# Design review: a nanobody against an Lrp/AsnC regulator

The site on this Lrp/AsnC family transcriptional regulator from Methanomassiliicoccales posed a problem of mixed chemistry. Its helices and loops placed nonpolar side chains beside charged ones, which are costly to bury without a partner. All structures and binding effects described here came from computation, with nothing measured.

Target: MNSAIVAMTNDIGAEGRVMETLCHMPSVKECYIVYGVYDILVKVDAPSEDEMSAAISAIRELPGVRSTLTLVVCKEHKK

Starting nanobody: DVQLQESGGGSVQAGGSLTLSCTASGLTSSRTWMGWYRQAPGKERELIATITSRGIALYKDSVQGRFIITRDNTGDNTKSTVTLQMNRLKPEDTAVYYCNTLDLTTGESTWGQGTRVTVSS

A model of the two together, with the target as the first chain:
Amino acid sequence: MNSAIVAMTNDIGAEGRVMETLCHMPSVKECYIVYGVYDILVKVDAPSEDEMSAAISAIRELPGVRSTLTLVVCKEHKK
Amino acid sequence: DVQLQESGGGSVQAGGSLTLSCTASGLTSSRTWMGWYRQAPGKERELIATITSRGIALYKDSVQGRFIITRDNTGDNTKSTVTLQMNRLKPEDTAVYYCNTLDLTTGESTWGQGTRVTVSS
């Protein structure tokens, strides 16, 4: 399983609709509206690099997404 | 008004294949995602596949590699047909399958009436 955290900036006022649309993506596991430089953080899990790339491309299609930064997860610990 | 016409489904033995089809008409936006959900008896409806307006296919892990979603749009984008080719079916795939559209401009979602798929061992 490959994981990435995708940070994005959104058009003003678009973060609610963007978050709701992300619910229509099977690869999206967690989604957060945050305060700071970025507006939304998304946890994406995919079984391969090709499927990861597809998910990231789909996020970039969304109206209201201005820019994205993809952070590949190298190691994860959950309590 | 978006209208969905679903077809396909039925009964098949484990290891078999089925193809579901869904035609959305009355689309007013070229930015529409389409997908398939399913609901097994006693379970909540789950998203299993989505295909974007540009043809990017996304799958739930449990169907990845067995199911193939494809999409064909008319040139004026008022009509779109999505198919779900379901291969190597298992009894666990038994469910009612629902086609869904999501208009990315408005956020509006439209659902099909559901197509029963039964996979016997």

Numbering is sequential along each chain, without an antibody scheme. Initially, the binder's CDR2 lay along the target helix spanning Ala54 to Glu61, while CDR3 reached target Arg17, His24 and Pro63. CDR1 and the framework added contacts around target Met25. Each round modified the best design so far, called the parent sequence.

## Round 1: L102R

Binding of the L102R variant was predicted to be weaker than that of the parent sequence. Leu102 in CDR3 had rested against target His24, whereas the variant could not be placed reliably. A flexible, charged side chain may have been a poor cover for that ring.

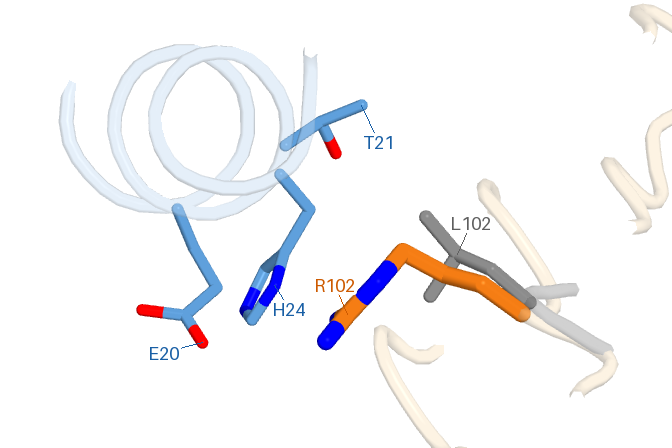
L102R near target Glu20, Thr21 and His24, with the old side chain gray, the new one orange and target residues blue. Each close-up shows one of several predicted models, with close polar atoms joined by dashes; a bond that most other predictions lack is treated as absent in the text.

## Round 2: L104Y

The L104Y variant, modelled with the target, was seemingly a weaker binder. Leu104 in CDR3 had touched target Pro63, and the tyrosine's position was uncertain. Its larger ring or polar hydroxyl may have fitted poorly there.

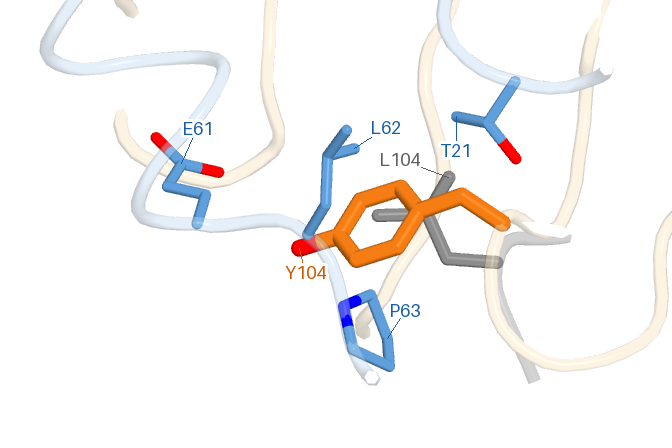
L104Y laid onto the parent's pose, near target Thr21, Glu61, Leu62 and Pro63.

## Round 3: L104F/T105D

The L104F/T105D mutant was expected to bind less avidly than the parent sequence. Binder Leu104 had met target Pro63, and the backbone of neighbouring Thr105 had hydrogen-bonded to target Arg17. No dependable pose emerged, so the effects of added bulk and negative charge remained unresolved.

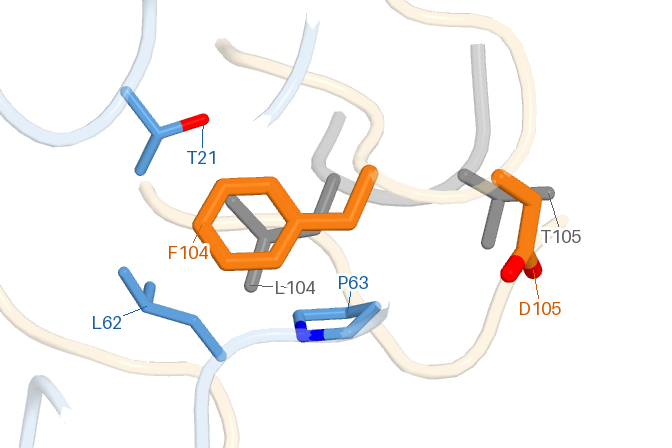
L104F/T105D beside target Thr21, Leu62 and Pro63.

## Round 4: T52E/L58M

For T52E/L58M, computed binding was weaker than that of the parent sequence. In CDR2, Thr52 had hydrogen-bonded to target Glu61, and Leu58 had covered target Met25, Pro26, Ala54 and Ala55. The new arrangement was uncertain. Repulsion between the introduced glutamate and target Glu61 was plausible, although methionine could also have contributed.

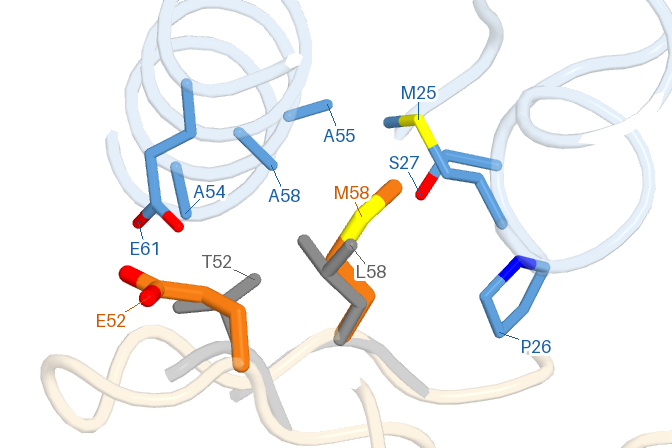
T52E/L58M superposed on the parent's pose, with target Met25, Pro26, Ala54 and Glu61.

## Round 5: S53N/L102F

Modelled in complex, S53N/L102F appeared to be a far stronger binder, and it became the parent sequence. Where binder Leu102 had reached only His24, Phe102 lay against target Glu20, Thr21 and His24. Nearby Leu104 also gained contact with target Thr21.

In CDR2, Ser53 had hydrogen-bonded to target Glu61, but Asn53 found no lasting partner, and Thr52 lost its hold on that glutamate too. Broader coverage of the helix by the flat phenyl ring seemed the likelier source of the gain, though neither replacement was tested alone.

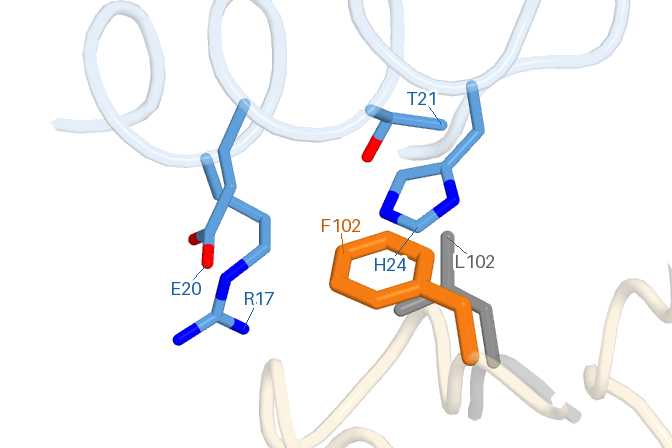
L102F with target Arg17, Glu20, Thr21 and His24.

## Round 6: R54K/I56S

The R54K/I56S mutant was predicted to bind far less avidly than the new parent sequence. In CDR2, Arg54 had formed a salt bridge with target Glu61, while Ile56 had sat on target Ala54, Ser57 and Ala58. The variant gave no trustworthy pose. Lysine kept the charge with less reach, and serine gave up nonpolar surface; either might have loosened the loop's hold.

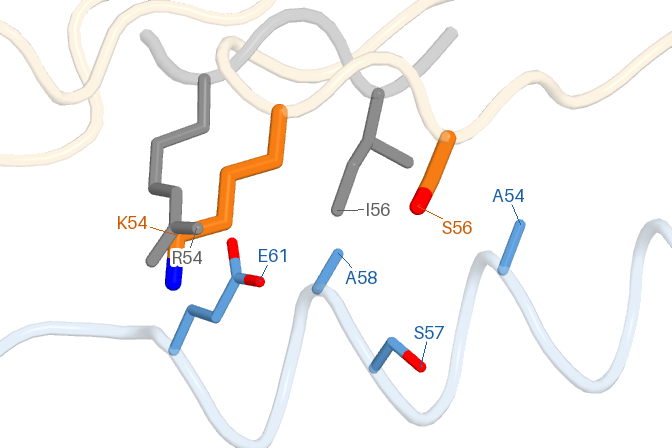
R54K/I56S beside target Ala54, Ser57, Ala58 and Glu61.

## Round 7: L104M/S109W

Predicted binding of L104M/S109W fell far below that of the parent sequence. Binder Leu104 had contacted target Thr21 and Pro63, with a backbone hydrogen bond to Arg17. Ser109, also in CDR3, had only grazed target His24. Without a reliable complex, methionine's flexibility and tryptophan's bulk were both possible causes.

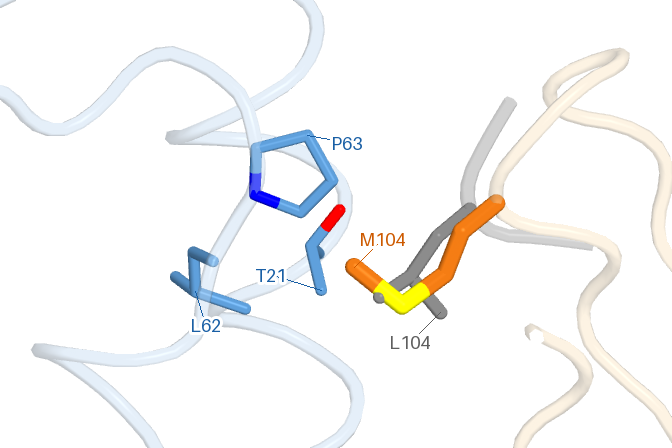
L104M laid onto the parent's pose, near target Thr21, Leu62 and Pro63.

## Round 8: I56H/F102L

The modelled I56H/F102L variant seemed a much weaker binder. It put a polar ring where binder Ile56 had met the target's Ala54, Ser57 and Ala58, and removed the phenyl ring spanning target Glu20, Thr21 and His24. Its placement was uncertain. The loss was consistent with a role for binder Phe102, but did not isolate it.

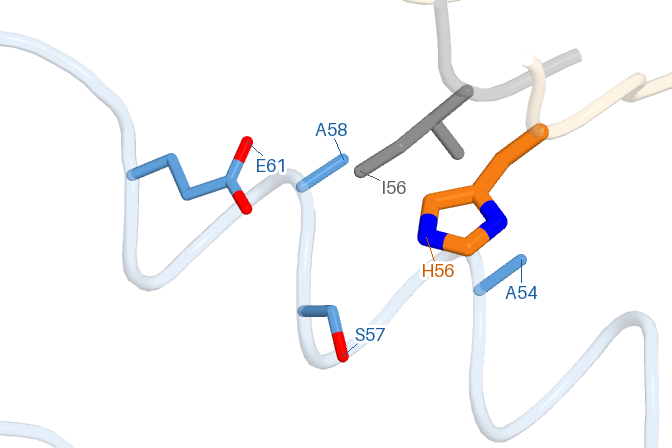
I56H with target Ala54, Ser57, Ala58 and Glu61.

## Round 9: R54Q/L58P

The R54Q/L58P mutant was expected to bind much less tightly than the parent sequence. Glutamine lacked the charge that had paired binder Arg54 with target Glu61. Proline removed the leucine covering target Met25, Pro26, Ala54 and Ala55, and may have distorted the CDR2 backbone. No convincing pose was available to check either explanation.

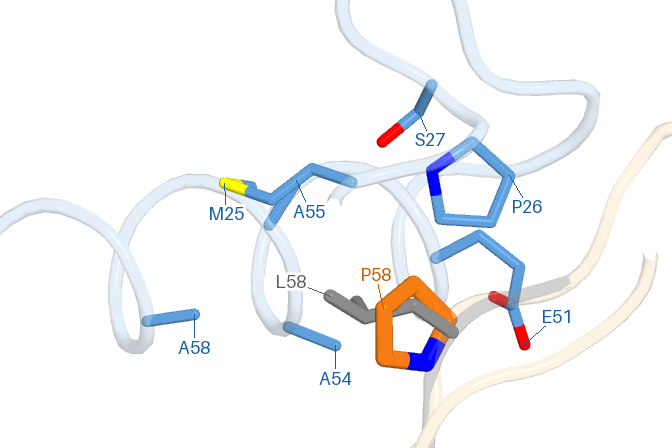
L58P superposed on the parent's pose, near target Met25, Pro26, Ala54 and Ala55.

## Round 10: Y59R

Computed binding of Y59R was on par with that of the parent sequence, which was retained. Tyr59 in CDR2 had only brushed target Pro26 and Glu51, whereas arginine formed a salt bridge with Glu51. The cost of shedding water and immobilising a long side chain may have cancelled that attraction.

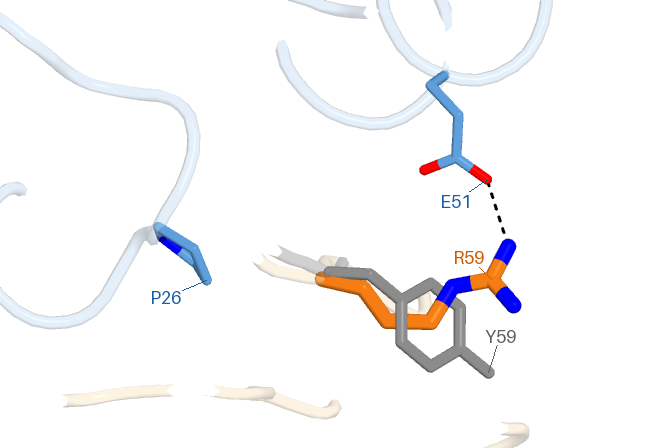
Y59R beside target Pro26 and Glu51.

## Round 11: I56Y/L104F

In the modelled complex, I56Y/L104F looked a far weaker binder. Aromatic rings replaced binder Ile56, previously against target Ala54, Ser57 and Ala58, and Leu104, previously against target Thr21 and Pro63. Neither ring could be located with confidence. Crowding at either position was possible, and Phe104 had also featured in the decline in round 3.

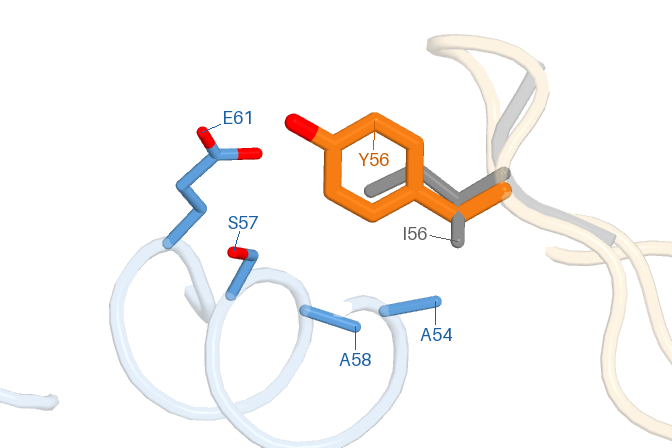
I56Y with target Ala54, Ser57, Ala58 and Glu61.

## Round 12: R54G/I56Y

The R54G/I56Y mutant was predicted to bind far less avidly than the parent sequence. Glycine removed the binder's salt-bridge partner for target Glu61, while tyrosine again enlarged the residue facing target Ala54, Ser57 and Ala58. The pose was unresolved, and lost charge, a looser loop or excess bulk could each have mattered.

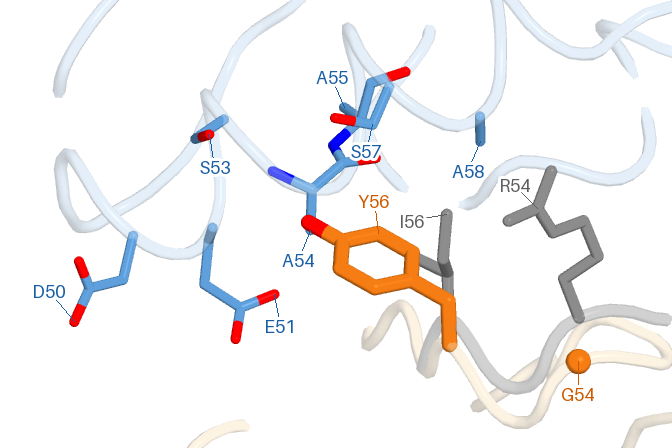
R54G/I56Y laid onto the parent's pose, near target Glu51, Ala54, Ser57 and Ala58.

## Round 13: T52I/I56V

For T52I/I56V, predicted binding was far weaker than that of the parent sequence. Binder Ile52, like the threonine before it, scarcely reached target Ala58. The shorter Val56 kept target Ala54 but lost Ser57 and Ala58.

Elsewhere, binder Leu58 lost target Ala54, Leu104 lost target Thr21, and Thr106 lost its backbone hydrogen bond to target Arg17. A new salt bridge from binder Asp61 to target Lys29 did not compensate. Together, two modest replacements seemed to have shifted how the whole nanobody sat.

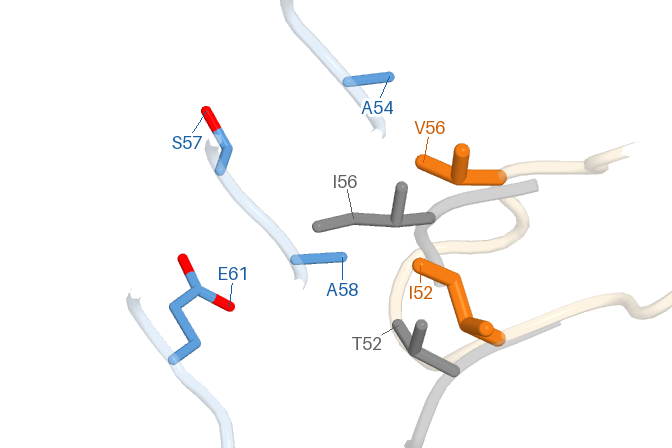
T52I/I56V beside target Ala54, Ser57, Ala58 and Glu61.

## Round 14: T52L/I56F

The T52L/I56F variant, as modelled, was seemingly a much weaker binder. Binder Thr52 had skimmed target Ala58, with Ile56 seated on the same helix. The new contacts were indeterminate, but two larger side chains may have held CDR2 away from that surface.

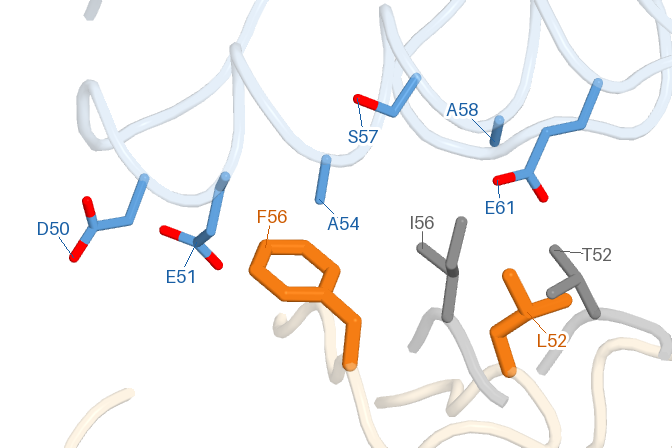
T52L/I56F with target Ala54, Ser57, Ala58 and Glu61.

## Round 15: L104I

The L104I mutant was expected to bind more avidly than the parent sequence and was carried forward. Binder Ile104 kept leucine's contacts with target Thr21 and Pro63 but lacked its backbone hydrogen bond to Arg17. The contacts therefore did not explain the gain. Branching nearer the backbone may have suited the shape of CDR3.

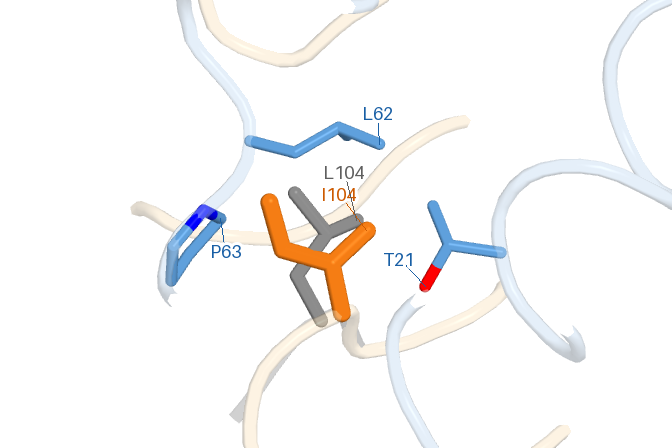
L104I beside target Thr21, Leu62 and Pro63.

## Round 16: Y59H/T105L

Binding of Y59H/T105L was computed to be stronger than that of the parent sequence, and both replacements were kept. In this parent, the backbone of binder Tyr59 hydrogen-bonded to target Glu51, and histidine preserved that bond. Leu105 retained threonine's backbone bond to target Arg17 and added contact with target Pro63, while framework Asp61 gained target Pro47. Extra nonpolar cover over Pro63 was a plausible benefit, though it could not be separated from the effect of His59.

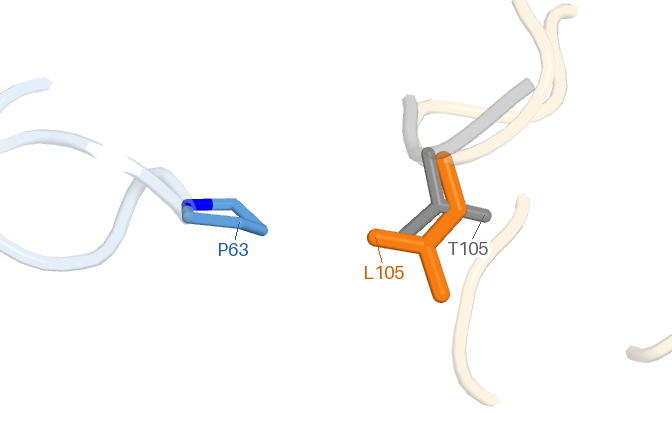
T105L beside target Pro63.

## The resulting design

The best design carried S53N/Y59H/L102F/L104I/T105L. It was predicted to bind far better than the starting nanobody, through a confidently modelled interface.

Final nanobody: DVQLQESGGGSVQAGGSLTLSCTASGLTSSRTWMGWYRQAPGKERELIATITNRGIALHKDSVQGRFIITRDNTGDNTKSTVTLQMNRLKPEDTAVYYCNTFDILTGESTWGQGTRVTVSS

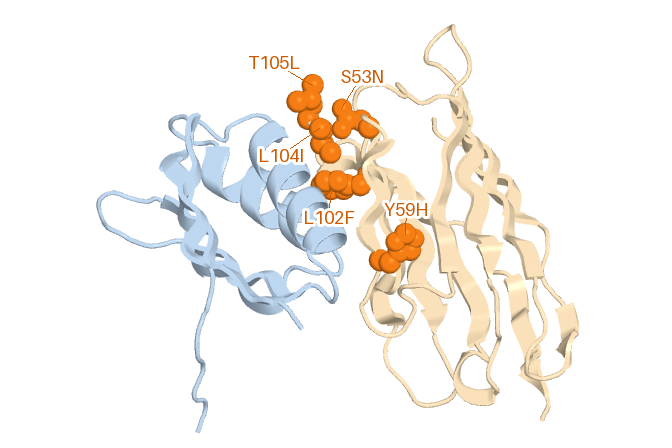
The final complex, with the target pale blue, the binder pale orange and side chains differing from the start as orange spheres.

## What this target wants

The predictions favored closely fitted nonpolar side chains. On the binder, that meant phenylalanine at 102 across target Glu20, Thr21 and His24, with isoleucine at 104 and leucine at 105 against target Pro63. In CDR2, Ile56 lay on the small residues of the other target helix, and Leu58 linked that helix to target Met25 and Pro26. Of the retained replacements, only L104I was assessed alone.

Binder Trp33, Tyr37, Leu47 and Thr50, never varied, supplied packing and hydrogen bonds around target His24. Target Arg17 and Glu51 were engaged through the binder's backbone, and adding a salt bridge to Glu51 brought no predicted advantage.

The predictions disfavored arginine at binder position 102 and every variant with an aromatic ring at 104. All variants altering binder Thr52, Arg54, Ile56 or Leu58 also fared worse, although always with two replacements at once. The computed results thus favored preserving those CDR2 residues while fitting an aromatic ring at 102 and branched aliphatic side chains at 104 and 105.